# Mutating a minibinder against signal peptidase I

The starting design is a 93-residue minibinder that rests on a largely β-stranded surface of signal peptidase I from *Acidithiobacillus ferrooxidans*. All structures and binding outcomes here come from computation rather than experiment.

Target sequence: MHYGISIDPQYESCLPWSNFLVHYEQPKTLHVGELVLFHYHKEDVITKGDKPILVVKYVAALPGDTIRIQKDGSVWIDGKYWGKRWLIPWAQMKHLKILQPGTYTVQKGHVLMMGTTTGSYDGRYWGTVPDQNILGRAWVL

Starting binder: NSYRRLRRHFLEKAEEAGDPGEARKYRELARMLKERPEKLVYLFFESARAREEARSERDFRRRLRRLARESGVDASLVLFMGMPFHVVSSHHQ

Here is the predicted structure of the unmutated complex.
Amino acid sequence: MHYGISIDPQYESCLPWSNFLVHYEQPKTLHVGELVLFHYHKEDVITKGDKPILVVKYVAALPGDTIRIQKDGSVWIDGKYWGKRWLIPWAQMKHLKILQPGTYTVQKGHVLMMGTTTGSYDGRYWGTVPDQNILGRAWVL
Amino acid sequence: NSYRRLRRHFLEKAEEAGDPGEARKYRELARMLKERPEKLVYLFFESARAREEARSERDFRRRLRRLARESGVDASLVLFMGMPFHVVSSHHQ
């Protein structure tokens, strides 16, 4: 049994911490709407350093699902409006991975990970991640 | 609701368990999550704290048994949930 607590070390404004119970086991099956702890390569994020970035996000799309990103920033999953990409100043930095407008199908062995906050840098920008990056399912405590 | 999803997860683990004792412990976690969710969350955090503060595996087990006693929860359950426990930091938004 491999469980643990993931703590968000965000400092800003003494905001409530979001803490997660994590089951450190590769899920056999993922479902849209589940929270997942995964690591993301530093080359695709703002932070500098050699350590992988640990992230908790919602599963938004699974293999076979279609993601459409329009020039106006709107995001559609399987023909249903999902939301919009927020224009965030840091996302405009040249070294950030920003998925171009277009239609994308989630490939086998990949998953689209999305947050819901205004500042979420997620699959809207960096696209899908491989299943092997997944450390486990998470639940808000 | 996160607690409802977590309870479902524990019940699934109970059904998958090959060991009857393990299955019973998962069912007890599920029951606690429904009946006393704040207490279970407290036990998760205190188990993580005990792991961080313990000087040895023996000291860790002693701290978990004390936690169980003070919380009125069976020690075998608290040891089951706490012994493999890890604390990590993650980023989210």

The binder's first helix lies across target Tyr3, Leu21, His23 and Trp139, while its third helix meets target Ile5 and Leu141. A binder strand forms backbone hydrogen bonds with target Ile5 and Ile7. Each candidate is built on the running best, initially this design. Residues belong to the binder unless marked as the target's.

## Alanine in place of Leu6

Leu6, in the first helix, packs against target Leu21 and Trp139. Grafting alanine onto the running best here is predicted to loosen its grip.

Alanine reaches only target Trp139. Phe10 now meets target Leu21, but Ser2 loses target Val140 and Lys13 loses target His23. A methyl group is probably too small to seat the helix on this hydrophobic patch.

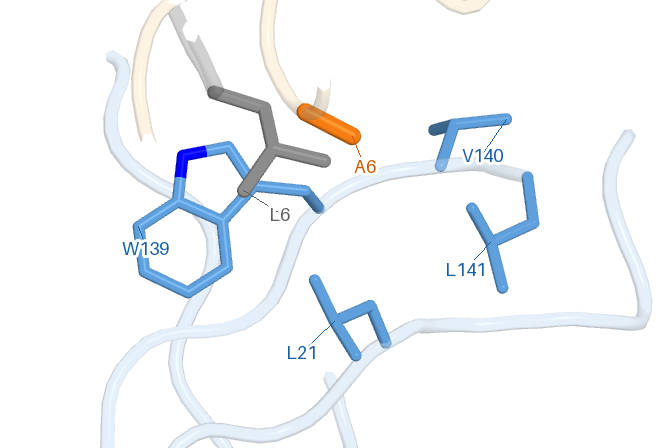
Alanine in place of Leu6 near target Leu21 and Trp139, with the old side chain gray, the new one orange and target residues blue. The close-ups each come from a single predicted structure, whose polar contacts are dashed; the text counts only contacts that most of the models share.

## Leucine in place of His9

His9, a turn further along, hydrogen-bonds to target Tyr3 and packs against target Tyr3, His23 and Trp139. The leucine variant is computed to be a weaker binder than the running best.

Only the contact with target Trp139 survives, and the binder sits differently. The site appears to favor a flat, polar ring, which can hydrogen-bond while fitting among aromatic side chains.

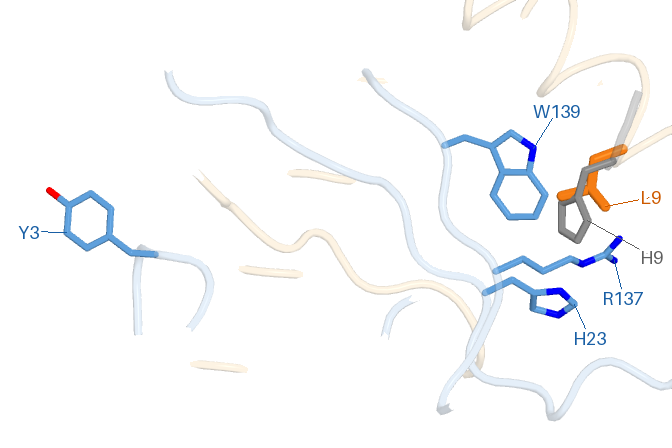
Leucine in place of His9, with target Tyr3, His23, Arg137 and Trp139.

## Histidine, tyrosine, proline and leucine in place of Ser2, Leu6, Val87 and Val88

Ser2 hydrogen-bonds to the backbone of target Val140, and Leu6 covers target Leu21 and Trp139. In the strand, Val87 grazes target Ile7 and Val88 pairs with its backbone. Adding these four mutations should make predicted binding far weaker.

No reliable binding arrangement emerges. Tyrosine may crowd the helix, and proline, lacking a backbone NH, may disturb the strand, but the effects cannot be separated.

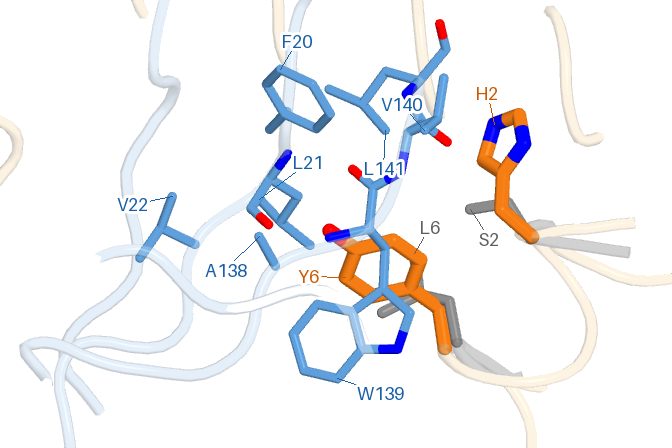
Tyrosine in place of Leu6 and histidine in place of Ser2, laid onto the earlier pose near target Leu21, Trp139 and Val140.

## Histidine in place of Leu6

Leu6 fills the space beside target Leu21 and Trp139. Grafting histidine onto the running best here is predicted to loosen its grip severely.

The variant cannot be placed with confidence. Together with the alanine result, this suggests that the patch needs both leucine's bulk and its nonpolar character.

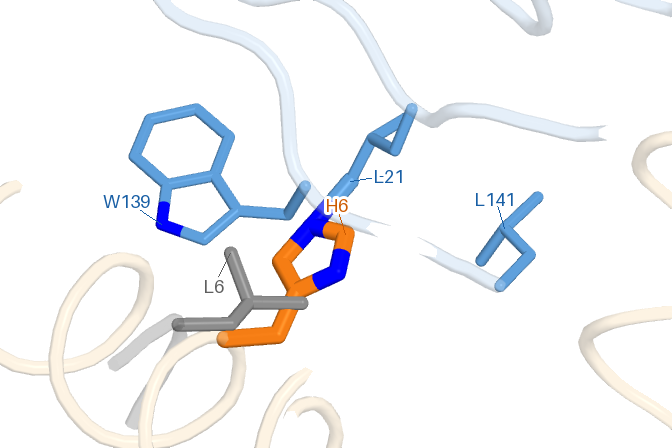
Histidine in place of Leu6, with target Leu21, Trp139 and Leu141.

## Tryptophan in place of Phe85

Phe85, in the strand, rests on target Ile5. The tryptophan variant is predicted to bind about as well as the running best.

The larger ring only brushes target Ile5, so its extra surface apparently goes unused.

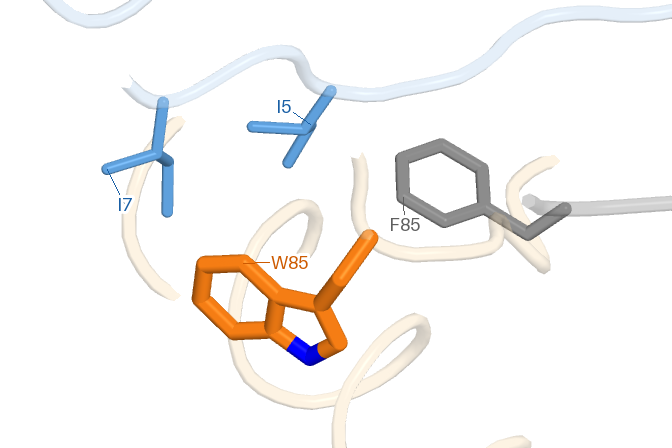
Tryptophan in place of Phe85 near target Ile5 and Ile7, with the old binder laid onto the new pose.

## Glutamate in place of Lys13

Lys13, in the first helix, packs against target His23 and forms a salt bridge with target Glu25. Adding glutamate here should leave predicted binding about the same.

Two negative charges now lie close together with little apparent penalty. The salt bridge probably contributes little, perhaps because water screens it.

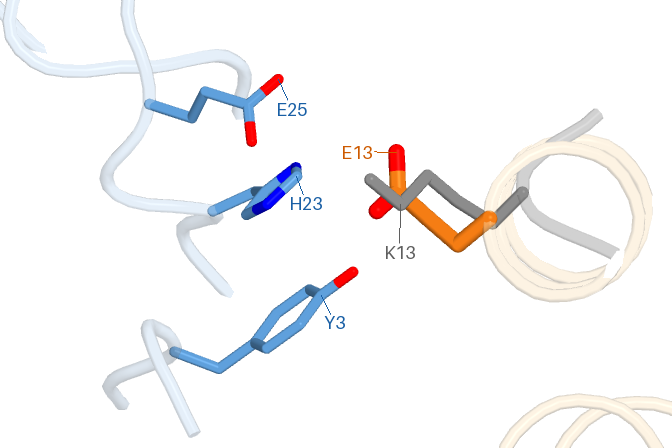
Glutamate in place of Lys13, with target Tyr3, His23 and Glu25.

## Isoleucine in place of Tyr3

The binder's Tyr3, near the start of the first helix, leans on target Leu141. Grafting isoleucine onto the running best is predicted to loosen its grip.

Isoleucine makes no lasting contact with the target. Though hydrophobic, it likely lacks the reach of an aromatic ring.

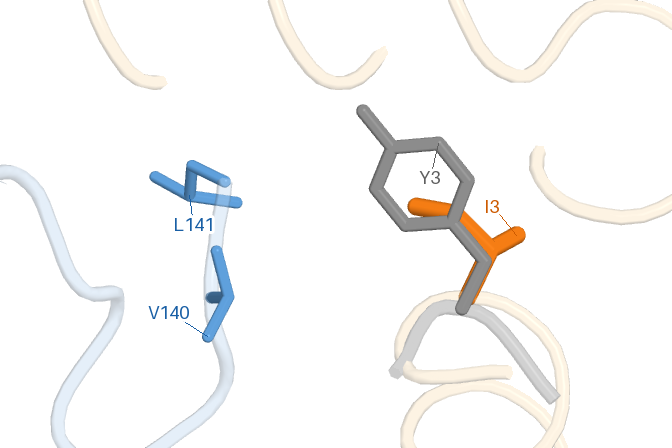
Isoleucine in place of binder Tyr3, with target Val140 and Leu141.

## Leucine, isoleucine, asparagine and phenylalanine in place of Phe10, Leu29, Ala48 and His92

Phe10 packs against target Tyr3, and Ala48, in the third helix, against target Ile5. Leu29, in the second helix, has no regular target contact, and His92, in the tail, grazes target Gln10. This variant is computed to be a much weaker binder than the running best.

Its placement is uncertain. Losing a ring at position 10 or putting a polar amide beside target Ile5 could be responsible, but neither is tested alone.

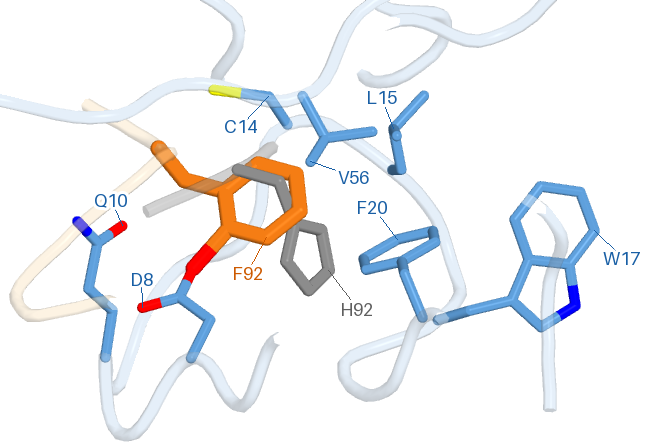
Phenylalanine in place of His92, with target residues including Asp8, Gln10 and Trp17.

## Tryptophan, leucine, glycine and leucine in place of Ser2, His9, Phe45 and Gln93

Ser2 and His9 hydrogen-bond to target Val140 and Tyr3, respectively. Phe45, in the third helix, packs against target Ile5 and Asn19, while the terminal Gln93 skims target Gly119 and Tyr121. Adding these mutations should make predicted binding far weaker.

No dependable pose results. Leucine at position 9 is already unfavorable alone, and glycine may add to the cost by destabilizing its helix.

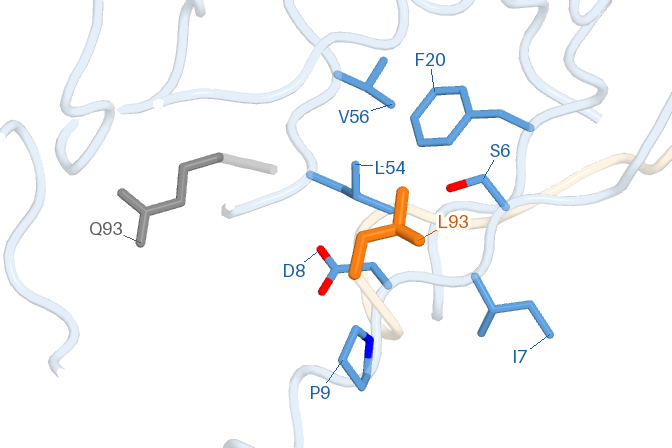
Leucine in place of Gln93, laid onto the earlier pose near target Asp8, Pro9 and Leu54.

## Proline in place of His91

His91, in the tail, touches target Ile53. Grafting proline onto the running best leaves its modelled grip essentially unchanged.

Proline keeps that contact, which suggests that either ring will do and that the loop tolerates a stiffer backbone.

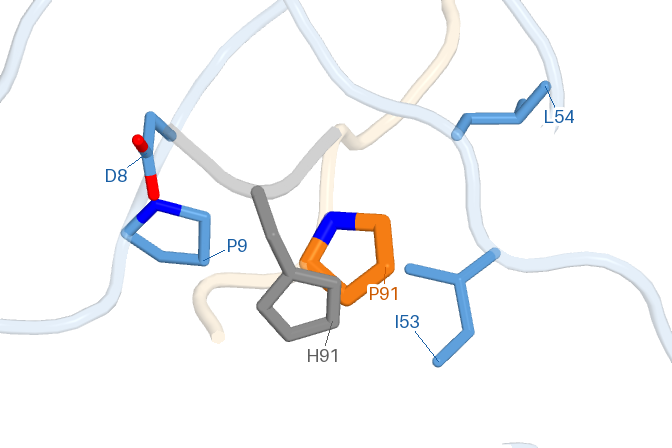
Proline in place of His91, with target Asp8, Pro9, Ile53 and Leu54.

## Threonine in place of Glu12

Glu12, in the first helix, only just reaches target Arg137. The threonine variant is predicted to bind much like the running best.

Threonine has no persistent target contact. The original charge pair was probably too loose to matter.

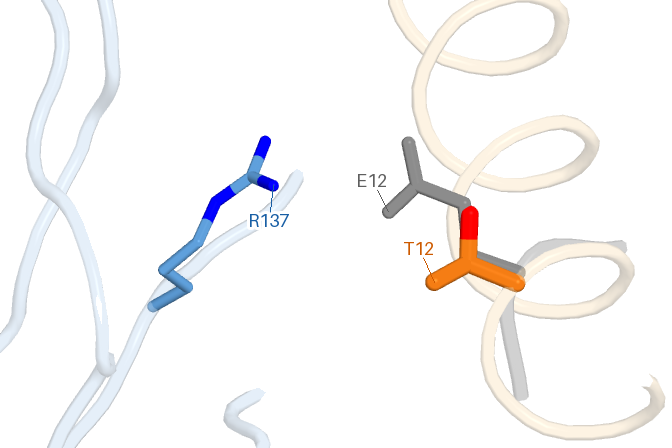
Threonine in place of Glu12, with target Arg137.

## Tyrosine in place of Phe45

Phe45 lies against target Ile5 and Asn19. Adding tyrosine here should make little difference to predicted binding.

The new ring only grazes target Ile5 and Ile7, implying that close packing at this position is dispensable.

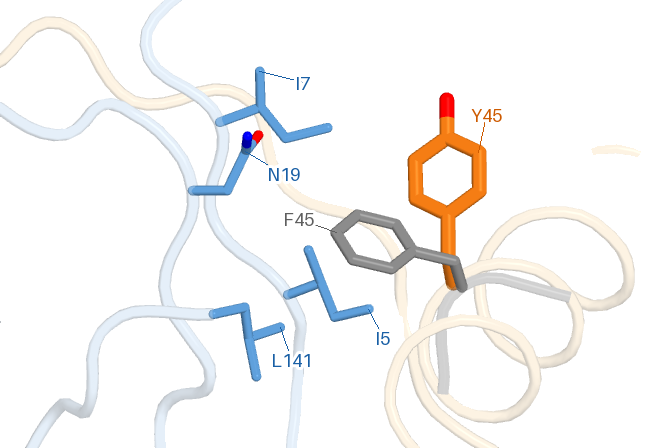
Tyrosine in place of Phe45, with target Ile5, Ile7, Asn19 and Leu141.

## Valine, methionine, threonine and tyrosine in place of Ser2, Phe44, Phe85 and His91

Ser2 bonds to target Val140, and His91 touches target Ile53. Phe44, in the third helix, packs against target Ile5 and Leu21, and Phe85 also meets target Ile5. Grafting these mutations onto the running best is predicted to loosen its grip.

The complex has no well-defined arrangement, so contacts cannot explain the loss, and no single mutation can be blamed.

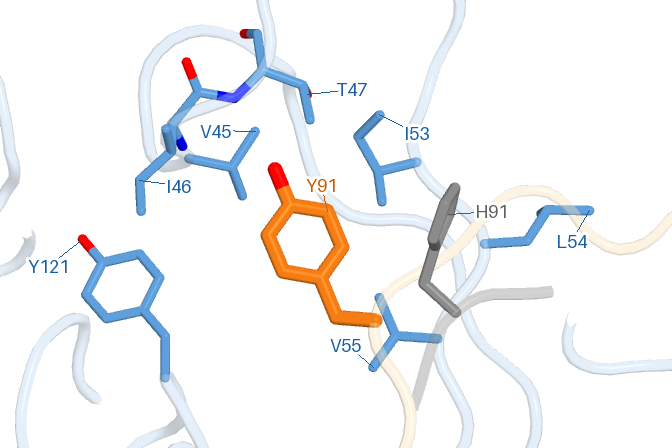
Tyrosine in place of His91, laid onto the earlier pose near target Ile53, Leu54 and Val55.

## Phenylalanine, glutamate, isoleucine and aspartate in place of Tyr3, Arg5, Phe45 and Val88

Binder Tyr3 rests on target Leu141, and Arg5, in the same helix, hydrogen-bonds to the backbone of target Gly33. Phe45 meets target Ile5 and Asn19, while Val88 touches target Ser6 and pairs with target Ile7. This variant is computed to bind about as well as the running best.

Phenylalanine retains target Leu141, consistent with a ring mattering more than a hydroxyl. Glutamate skims target Arg137 and Trp139, and isoleucine loses regular contact. Asp88 pairs with the backbone of target Ile5 and Ile7, hydrogen-bonds to target Tyr24 and touches target Leu54. Gains and losses may cancel.

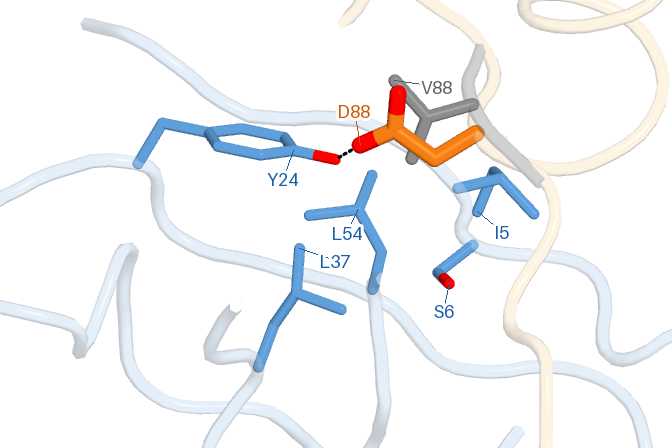
Aspartate in place of Val88, with target Ile5, Ser6, Tyr24 and Leu54.

## Glutamate, valine, tryptophan and phenylalanine in place of Ser2, Tyr26, Val41 and Ser89

Ser2 bonds to target Val140, Tyr26 in the second helix touches target Met1, and Val41 in the third meets target Leu141. Ser89, in the tail, brushes target Pro9 and Leu54. Adding these mutations should make predicted binding far weaker.

No credible pose is found. Three positions gain bulk, so crowding is plausible, though the cause is unresolved.

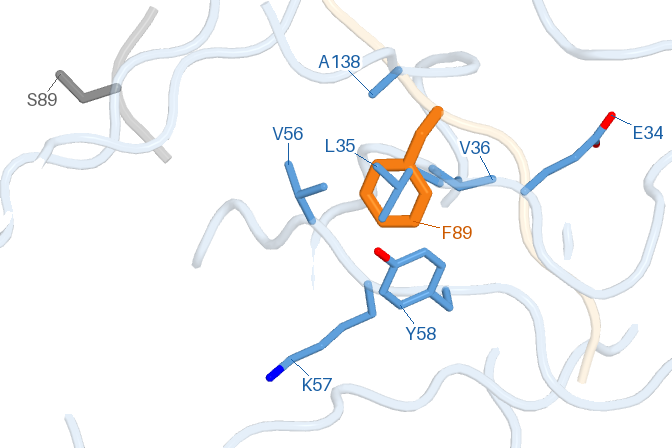
Phenylalanine in place of Ser89, laid onto the earlier pose near target Val36, Val56 and Tyr58.

## Methionine in place of Phe44

Phe44 packs against target Ile5 and Leu21. Grafting methionine alone onto the running best is predicted to improve its grip, and this candidate becomes the running best.

Methionine keeps both contacts and adds target Leu141. Pro84 also gains packing and a backbone hydrogen bond with target Tyr3. A flexible chain probably fits this aliphatic patch better than a rigid ring, a benefit hidden in the earlier group of four.

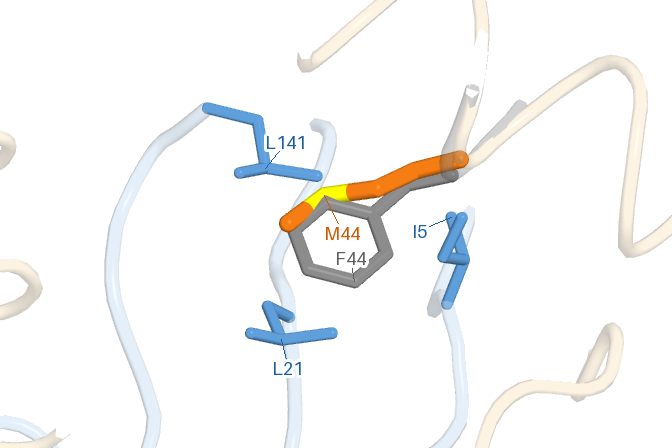
Methionine in place of Phe44, with target Ile5, Leu21 and Leu141.

## Isoleucine in place of Pro84

Pro84, just before the strand, now packs against target Tyr3 and bonds to its backbone. The isoleucine variant is predicted to be a stronger binder than the running best and is carried forward with Met44.

Both interactions persist, and Val88 gains contact with target Gly4. Releasing proline's backbone constraint may let the strand settle closer, although the contacts change little.

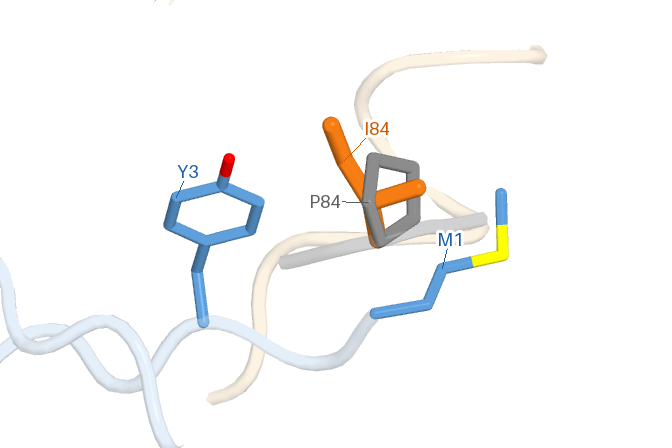
Isoleucine in place of Pro84, with target Met1 and Tyr3.

## Glutamate in place of Arg5

In the running best, Arg5 only grazes target Gly33, Glu34 and Trp139. Adding glutamate here should leave predicted binding about the same, and it is not retained.

Glutamate forms a salt bridge with target Arg137. As at position 13, the attraction may barely repay the cost of shedding water.

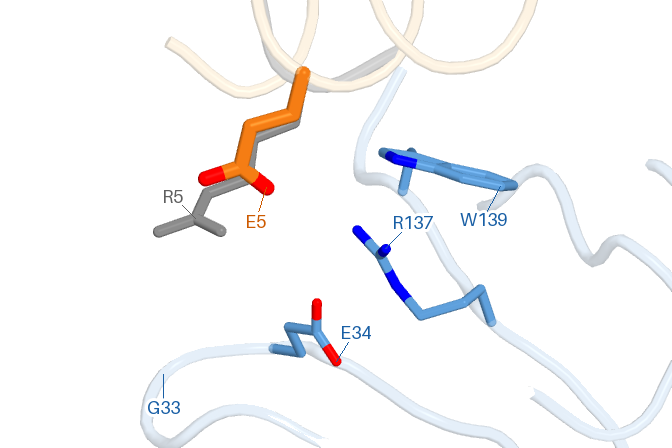
Glutamate in place of Arg5, with target Gly33, Glu34, Arg137 and Trp139.

## Glutamate, alanine, isoleucine and aspartate in place of Arg5, Lys25, Phe45 and Val88

Arg5 skims the target, and Lys25, in the second helix, has no stable contact with it. Phe45 now packs against target Ile5, Ile7, Asn19 and Leu141. Val88 touches target Gly4, Ser6 and Tyr24 and pairs with target Ile5. Grafting these mutations onto the running best is predicted to improve its grip, and all four are kept.

Glu5 bridges to target Arg137, Ala25 stays clear, and Ile45 makes only glancing contacts. Asp88 keeps the pairing and hydrogen-bonds to target Tyr24. His86 gains a hydrogen bond to the backbone of target Tyr3 and packs against target Gly4 and Tyr24, while His92 loses target Val55.

A better-seated strand may explain the gain, but no mutation can take sole credit. Three also appeared in an earlier neutral candidate, so context probably matters.

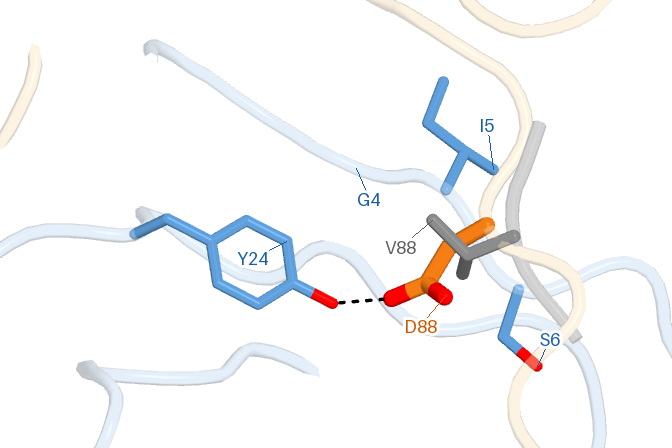
Aspartate in place of Val88, with target Gly4, Ile5, Ser6 and Tyr24.

## The best design

The best design carries Glu5, Ala25, Met44, Ile45, Ile84 and Asp88. It is predicted to bind far better than the start, with a confidently modelled interface.

Final binder: NSYRELRRHFLEKAEEAGDPGEARAYRELARMLKERPEKLVYLMIESARAREEARSERDFRRRLRRLARESGVDASLVLFMGMIFHVDSSHHQ

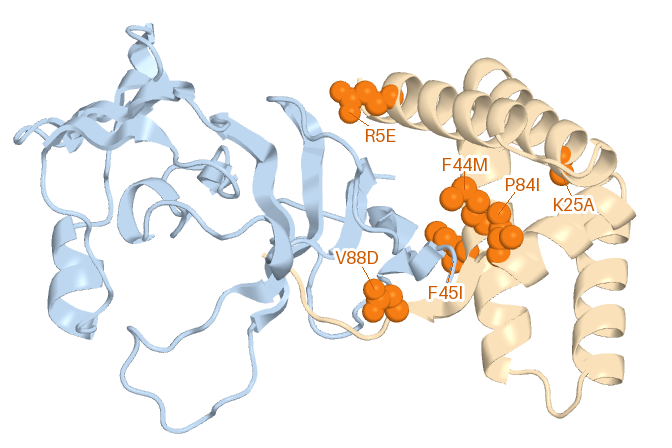
The final complex, with the target pale blue, the binder pale orange and side chains that differ from the start as orange spheres.

## What the target wants

The predictions favor hydrophobic coverage of target Ile5, Leu21, Trp139 and Leu141, through leucine at binder position 6, flexible methionine at 44 and an aromatic ring at 3. Histidine at 9 suits the aromatic cluster around target Tyr3. They also favor backbone pairing with target Tyr3 and Ile5 along binder positions 84 to 88, with isoleucine rather than proline at 84. Aspartate at 88 offers target Tyr24 a hydrogen bond, though its own contribution is untested.

Positions 12, 45 and 91 appear tolerant, and salt bridges from 5 or 13 bring little predicted benefit alone. The predictions argue against a small or polar residue at 6, leucine at 9 and isoleucine at 3. Ser2 is prudently kept, since every candidate replacing it fares worse, although always alongside other mutations.